User: The target is a DUF6285 domain-containing protein from an unclassified Novosphingobium, possibly just one domain of it.

Target sequence: MTHDSLPAVPDILAAATRFLRDDLLPRLSAGDAFNVRVTVNALDLVGREIAQRAVAEAAEQRRLEAALGRSGLLGELRDDLCDLIAADADALGNPEVREILRETTLDRLAIDQPGYSGYRAARG

Starting minibinder: MSLRDLFFQILLRRALQMILLEYLDDPDRAPEFVRELFGDPEKRKEVFSGFFGDDEEAVERYFEENSDRFEEEFVEFLE

The two are predicted to dock like this:
Amino acid sequence: MTHDSLPAVPDILAAATRFLRDDLLPRLSAGDAFNVRVTVNALDLVGREIAQRAVAEAAEQRRLEAALGRSGLLGELRDDLCDLIAADADALGNPEVREILRETTLDRLAIDQPGYSGYRAARG
Amino acid sequence: MSLRDLFFQILLRRALQMILLEYLDDPDRAPEFVRELFGDPEKRKEVFSGFFGDDEEAVERYFEENSDRFEEEFVEFLE
Repeated sequence: MTHDSLPAVPDILAAATRFLRDDLLPRLSAGDAFNVRVTVNALDLVGREIAQRAVAEAAEQRRLEAALGRSGLLGELRDDLCDLIAADADALGNPEVREILRETTLDRLAIDQPGYSGYRAARG
Repeated sequence: MSLRDLFFQILLRRALQMILLEYLDDPDRAPEFVRELFGDPEKRKEVFSGFFGDDEEAVERYFEENSDRFEEEFVEFLE
């Protein structure tokens, strides 16, 4: 049974930020407008986190499990990669390690600043 | 955490991710990125874009007010 008539959390957040950005912000004094603008941008970040974090973390976990040859909690897998990098001065020269770090960084930038030119170029 | 500290952490986090992305393509690009950020208003505009809208003066004022904090964090990050 679906409840498609109920707004999802991301839709509620998007509606609130749209009101603030499109309706309220143009009517505010310069000082208030600045604070509201940066607050709305922080809320947009929250919206991207909610939409993307679980998928990004699942992808990171899969990459780490393949590279380390074991399964585990994401935190444990991250600690193992950090230990591997700390123990081997040439670990960051390893293409497999670099690919893991690159893809994880790109997933993070999709949340933090998807408008960054370097991110867009890397994703094509 | 104050609102100003939250904004600093958001901007710091995005900058560190950009620095790491540059490093993974070419290790020499990471310190170059940091030098560009501190020396070129167009780089600051690009890195902080979207957060301050189109207000270039707000970007420069915010960076000037927080440059010592950014420098300290970037030095630790680059080791």

What is the site like?

Expert: It is mostly helical, mixing hydrophobic and polar target residues from Phe34 to Glu49 and from Leu92 to Tyr119. Structures and binding changes here are a model's predictions, not measurements. Substitutions are always in the binder, and the residues they contact are the target's. Each variant builds on the incumbent, the best design so far.

User: The start has no reliable pose, so its contacts are unknown. Do leucine 21 to methionine, tyrosine 23 to phenylalanine, phenylalanine 33 to leucine and valine 47 to isoleucine help or hurt?

Expert: Neither, by prediction. These conservative substitutions leave the binder unplaced, and the start stays.

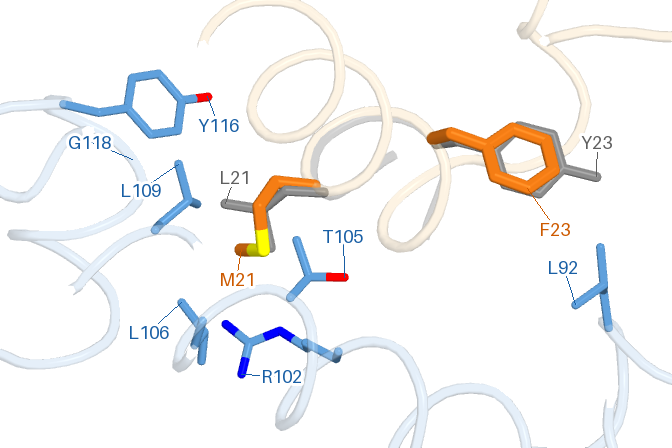
Leucine 21 to methionine and tyrosine 23 to phenylalanine by target Leu106 and Leu109, with old side chains gray, new ones orange and target residues blue. The close-ups each come from a single predicted structure, whose polar contacts are dashed; the text counts only contacts that most of the models share.

User: Do glutamine 17 to threonine, methionine 18 to alanine, glutamate 22 to phenylalanine and serine 49 to alanine reduce affinity?

Expert: Yes, predicted affinity falls. With no dependable pose, contacts cannot explain why.

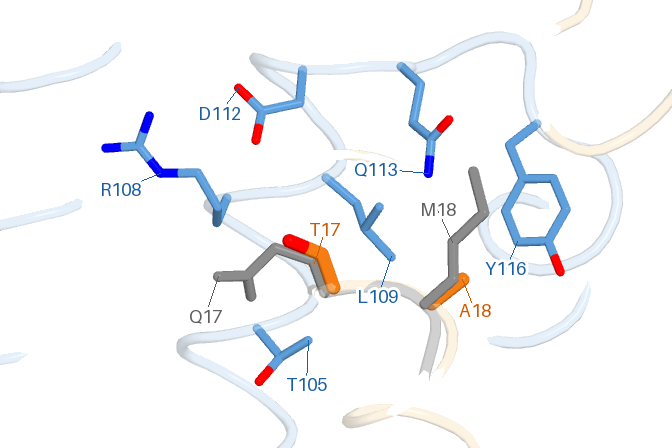
Glutamine 17 to threonine and methionine 18 to alanine by target Leu109 and Gln113.

User: Is a variant with arginine 13 to tyrosine, methionine 18 to glutamine, phenylalanine 33 to tryptophan and valine 47 to methionine worse than the incumbent?

Expert: No, it is computed to be about equivalent, still without a settled position.

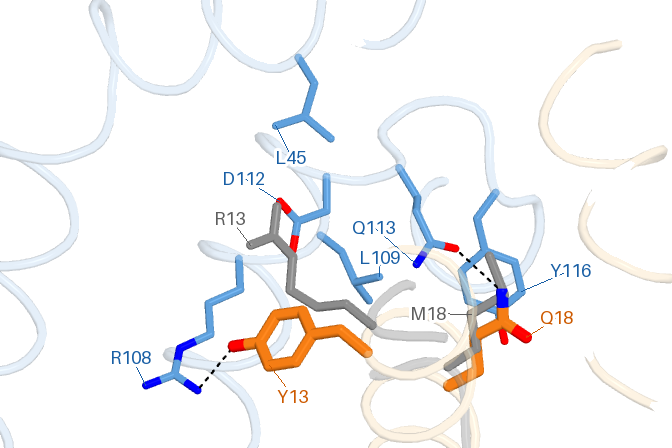
Methionine 18 to glutamine and arginine 13 to tyrosine by target Asp112 and Gln113.

User: True or false: arginine 14 to isoleucine, glutamine 17 to glutamate, leucine 20 to glutamine and phenylalanine 52 to leucine would outperform the incumbent.

Expert: True, predicted binding improves greatly, making this the incumbent. A defined pose appears. On the binder's first helix, Ile14 rests against Asp112 and Gln113, Gln20 hydrogen-bonds to Thr105, and Glu17 lies along Arg108, Leu109 and the like-charged Asp112. On the third, Leu52 meets Phe34 and Val38. Anchoring both helices may explain the gain, but no substitution is isolated.

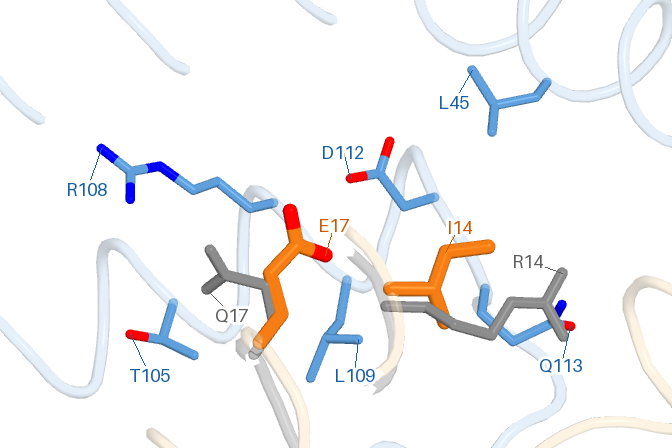
Glutamine 17 to glutamate and arginine 14 to isoleucine by target Arg108 and Asp112.

User: Binder Leu3 touches Asn35, Tyr62 touches Phe34, and Phe51 covers Val38, Asn41 and Ala42. Do leucine 3 to tyrosine, isoleucine 14 to glutamine, phenylalanine 51 to histidine and tyrosine 62 to alanine help or hurt?

Expert: They hurt predicted binding. Tyr3 hydrogen-bonds to Thr39 and Gln14 to Asp112's backbone, but Ala62 loses Phe34, while binder residues 7, 51 and 52 leave Val38. The new bonds probably cannot repay the lost hydrophobic cover.

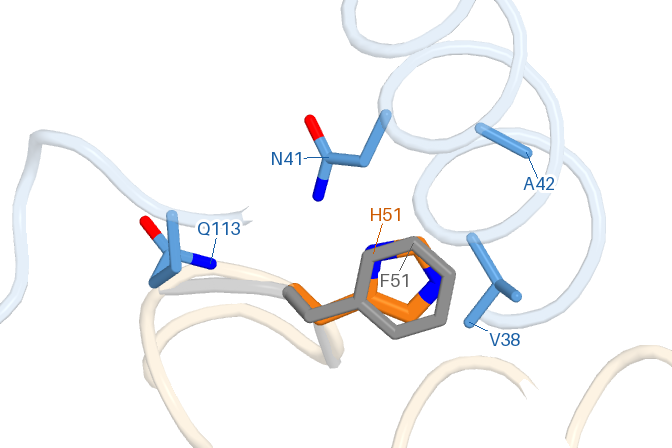
Phenylalanine 51 to histidine by target Val38, Asn41 and Ala42.

User: Binder Asp5 and Glu79 have no steady contacts. Do aspartate 5 to glutamate, isoleucine 14 to arginine, phenylalanine 51 to leucine and glutamate 79 to serine reduce affinity?

Expert: Yes, sharply, in the model. Leu51 keeps phenylalanine's contacts. Arg14 hydrogen-bonds to Gln113 and Asp112's backbone but approaches the target's Arg48, so repulsion may contribute. Binder Tyr62 also loses Phe34.

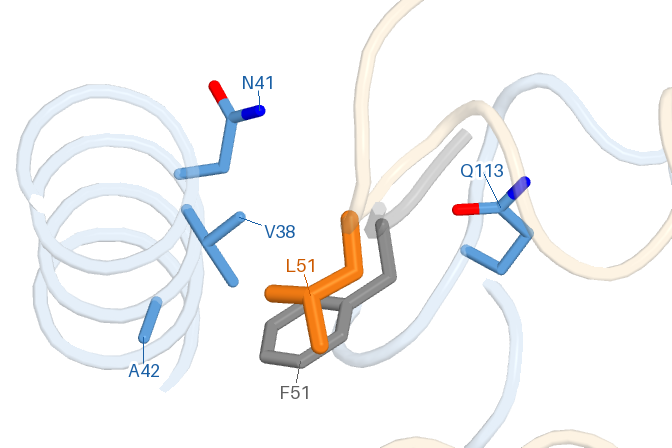
Phenylalanine 51 to leucine by target Val38, Asn41 and Ala42.

User: Binder Phe7 lies on Asn35, Val38 and Thr39, Phe33 grazes Tyr116, and Gly53 grazes Arg37 and Asn41. Is a variant with phenylalanine 7 to valine, phenylalanine 33 to tyrosine, leucine 52 to alanine and glycine 53 to isoleucine worse?

Expert: Yes, it is predicted to be far worse. Tyr33 hydrogen-bonds to Tyr116 and Ile53 reaches Phe34, but Val7 keeps only Val38, and Ala52 trades its hydrophobic contacts for a backbone bond to Asn41. The smaller side chains probably underfill this patch.

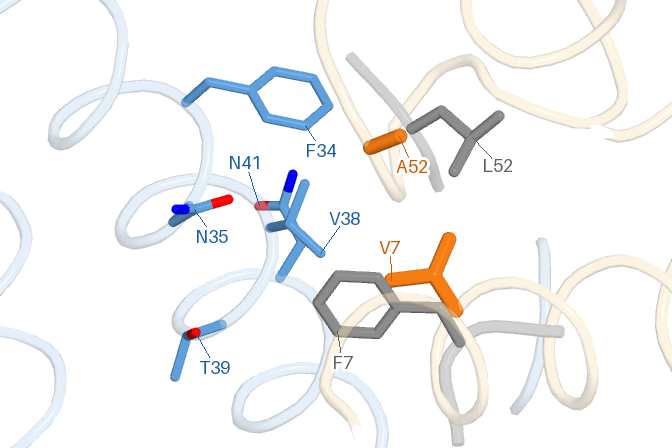
Leucine 52 to alanine and phenylalanine 7 to valine by target Phe34 and Val38.

User: Binder Arg13 forms salt bridges with Glu49 and Asp112, and Leu24 touches Leu101 and Arg102. True or false: phenylalanine 7 to aspartate, arginine 13 to tyrosine, leucine 24 to isoleucine and leucine 52 to asparagine would outperform the incumbent.

Expert: False, they are expected to underperform badly, with no reliable pose. Plausibly, polar residues at 7 and 52 suit Val38 poorly, and tyrosine cannot replace the salt bridges.

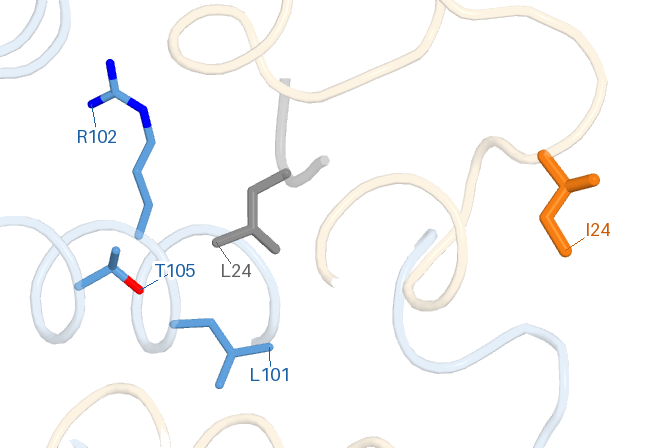
Leucine 24 to isoleucine, overlaid on the incumbent's pose, by target Leu101 and Arg102.

User: Binder Leu21 touches Leu106, Asp25 pairs with Arg102, and Glu46 hydrogen-bonds to Ser117. Do leucine 21 to lysine, aspartate 25 to lysine, glutamate 46 to lysine and leucine 52 to arginine help or hurt?

Expert: They hurt predicted binding severely, and the pose becomes uncertain. Positive charges replace hydrophobic anchors and Arg102's acidic partner, any of which could be costly.

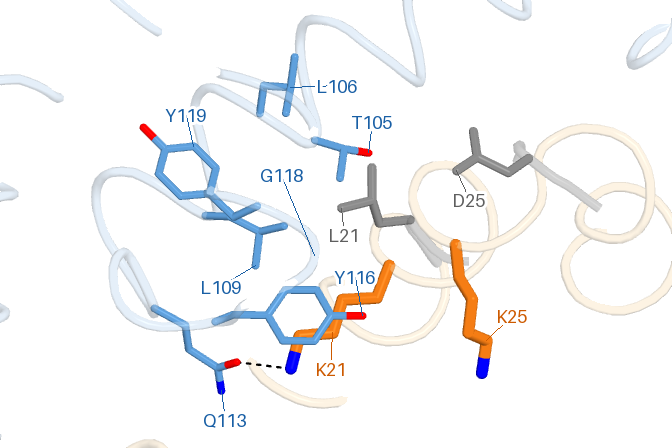
Leucine 21 to lysine and aspartate 25 to lysine, with target Leu106 and Leu109.

User: Binder Glu17 lies along Arg108, Gln20 bonds to Thr105, and Glu56 has no steady partner. Do glutamate 17 to aspartate, glutamine 20 to methionine, phenylalanine 51 to leucine and glutamate 56 to proline reduce affinity?

Expert: No, predicted affinity is about level, so the incumbent stays. Asp17 still meets Arg108 and Leu109, Leu51 keeps its partners, and Met20 rests on Thr105, suggesting that hydrogen bond is replaceable.

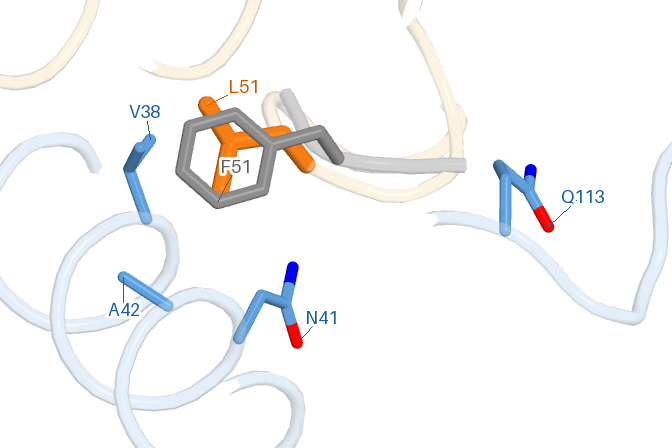
Phenylalanine 51 to leucine by target Val38, Asn41 and Ala42.

User: Binder Glu22 brushes Tyr116, and Gly50 brushes Asn41 and Gln113. Is a variant with arginine 13 to glutamate, glutamate 22 to lysine, glycine 50 to aspartate and leucine 52 to lysine worse?

Expert: Yes, far worse by prediction. The binder shifts, reaching Leu92, and the new residues at 22, 50 and 52 hold nothing steadily. Glu13 sits near Asp112, probably turning attraction into repulsion.

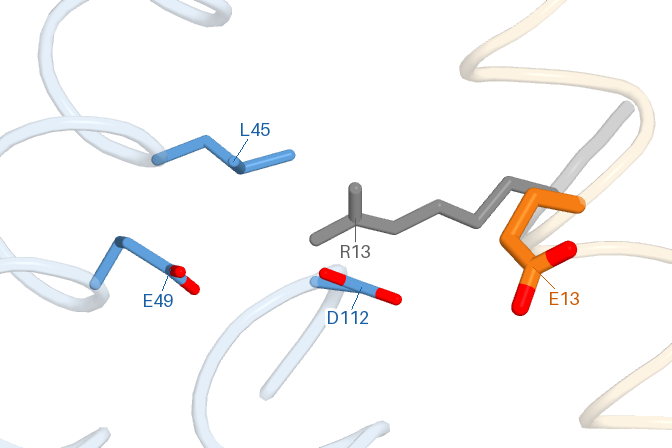
Arginine 13 to glutamate by target Glu49 and Asp112.

User: True or false: phenylalanine 7 to histidine, isoleucine 14 to leucine, glutamate 22 to leucine and phenylalanine 51 to tyrosine, all at contacts already described, would outperform the incumbent.

Expert: False, computed binding is much weaker. Leu14 and Tyr51 keep their partners, but His7 retains only Val38, Leu22 has no steady contact, and binder Tyr62 leaves Phe34. Thinner cover there may contribute, though the contacts hardly explain so large a drop.

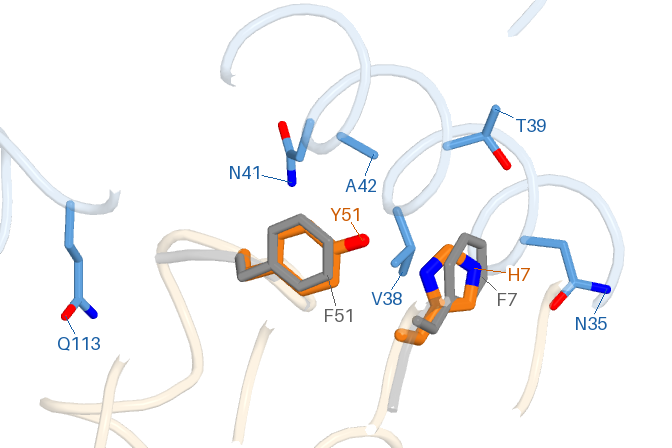
Phenylalanine 51 to tyrosine and phenylalanine 7 to histidine by target Val38 and Asn41.

User: Binder Tyr62 ordinarily rests on Phe34. Do isoleucine 14 to arginine, phenylalanine 51 to leucine, tyrosine 62 to phenylalanine and glutamate 79 to serine help or hurt?

Expert: They hurt, the model predicts. Arg14 again approaches the target's Arg48, and Phe62 only skims Phe34. Either could be responsible.

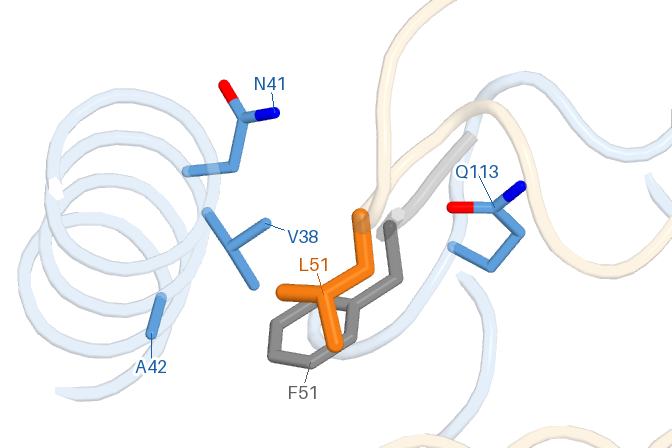
Phenylalanine 51 to leucine by target Val38, Asn41 and Ala42.

User: Binder Leu16 and Glu71 lack steady contacts. Do leucine 16 to methionine, phenylalanine 51 to leucine, glutamate 71 to arginine and glutamate 79 to serine reduce affinity?

Expert: No, they raise predicted affinity, and this becomes the incumbent. Leu51 keeps the same partners, including its backbone bond to Asn41, and the others hold none, so contacts don't explain the gain. Since Leu51 and Ser79 are tolerated here, Arg14 looks more suspect in the earlier losses.

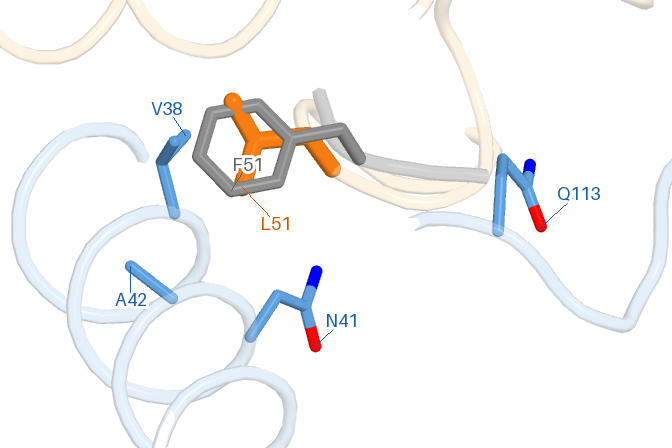
Phenylalanine 51 to leucine by target Val38, Asn41 and Ala42.

User: Binder Leu21 now touches Leu106 and Leu109, and Ala58 touches Phe34. Is a variant with glutamate 17 to lysine, glutamine 20 to aspartate, leucine 21 to phenylalanine and alanine 58 to glycine worse?

Expert: Yes, it is modelled as worse. Phe21 reaches more widely, but Asp20 hardly meets Thr105, Gly58 only grazes Phe34, and binder Tyr62 loses it. Lys17 also puts positive charge beside Arg108. These costs may outweigh the larger ring's contacts.

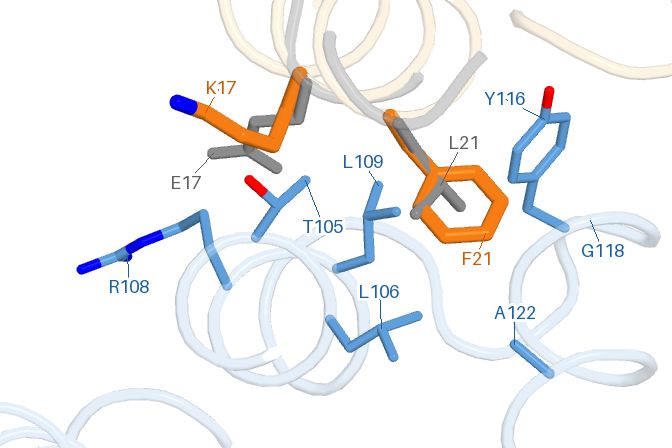
Leucine 21 to phenylalanine and glutamate 17 to lysine by target Leu106 and Arg108.

User: Binder Arg13 now pairs with Asp112 alone. True or false: arginine 13 to lysine, isoleucine 14 to valine, leucine 21 to methionine and tyrosine 62 to glutamate would outperform the incumbent.

Expert: False, they are predicted to underperform. All keep their partners, and Met21 adds Thr105, but binder Leu52 loses Phe34. Charged Glu62 may suit that aromatic neighbor poorly.

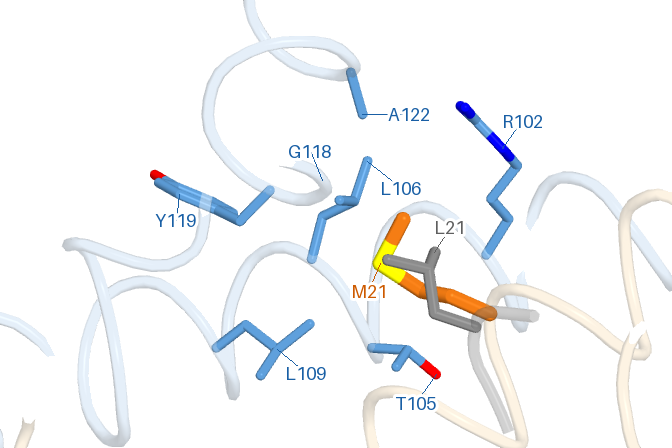
Leucine 21 to methionine by target Thr105, Leu106 and Leu109.

User: Binder Phe7 touches Asn35 and Val38, and Met18 touches Gln113 and Tyr116. Do phenylalanine 7 to tyrosine, methionine 18 to arginine, leucine 24 to alanine and aspartate 25 to isoleucine help or hurt?

Expert: They hurt computed binding. Tyr7 hydrogen-bonds to Thr39 and Asn35's backbone, and Arg18 to Gln113. However, Ala24 scarcely reaches Leu101 or Arg102, Ile25 forfeits the salt bridge, and binder Glu22 and Glu46 lose hydrogen bonds to Tyr116 and Ser117. Those losses probably dominate.

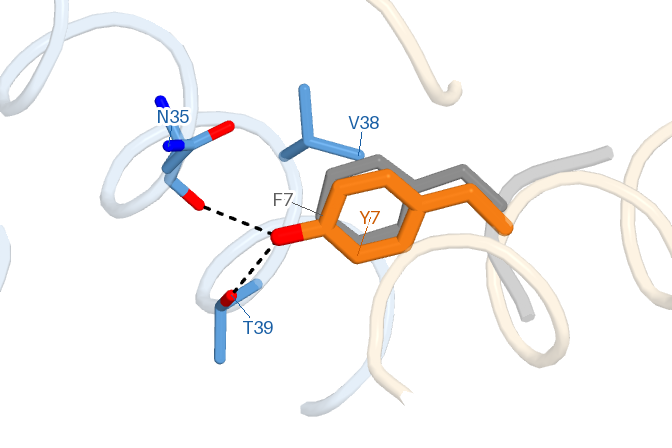
Phenylalanine 7 to tyrosine by target Asn35, Val38 and Thr39.

User: Which design is best overall, and what does this target want?

Expert: The best carries Ile14, Glu17, Gln20 and Leu52, plus the later Met16, Leu51, Arg71 and Ser79. It is predicted to bind far better than the start, with a confident interface.

Final sequence: MSLRDLFFQILLRIAMEMIQLEYLDDPDRAPEFVRELFGDPEKRKEVFSGLLGDDEEAVERYFEENSDRFREEFVEFLS

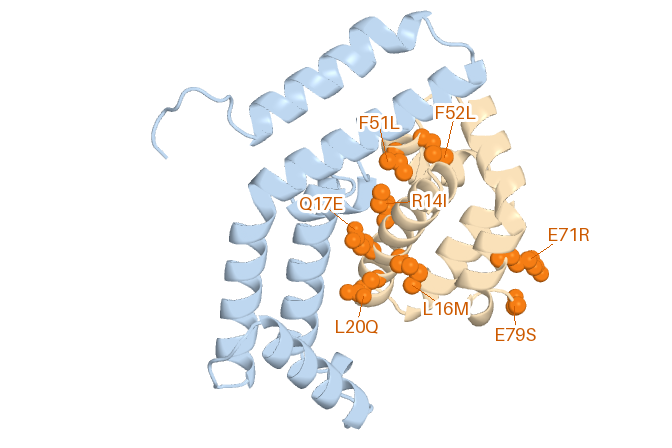
The final complex, with the target pale blue, the binder pale orange and side chains that differ from the start as orange spheres.

The predictions favor hydrophobic cover of target Phe34 and Val38 by binder Phe7, Leu51, Leu52, Ala58 and Tyr62. Along the binder's first helix, they favor Ile14 against Asp112 and Gln113, Met18 against Tyr116, and leucines at 21 and 24 against Leu106 and Leu101. Charge should be complementary, with binder Arg13 facing Asp112, Asp25 facing Arg102, and an acid at 17 beside Arg108. Binder Gln20, Glu22 and Glu46 supply hydrogen bonds to Thr105, Tyr116 and Ser117, though methionine seems acceptable at 20.

They disfavor small or polar residues at 7 and 52, arginine at 14, reversed charges at 13 and 25, and trading hydrophobic cover for extra hydrogen bonds. Because substitutions always come in groups, each single-position preference remains an inference.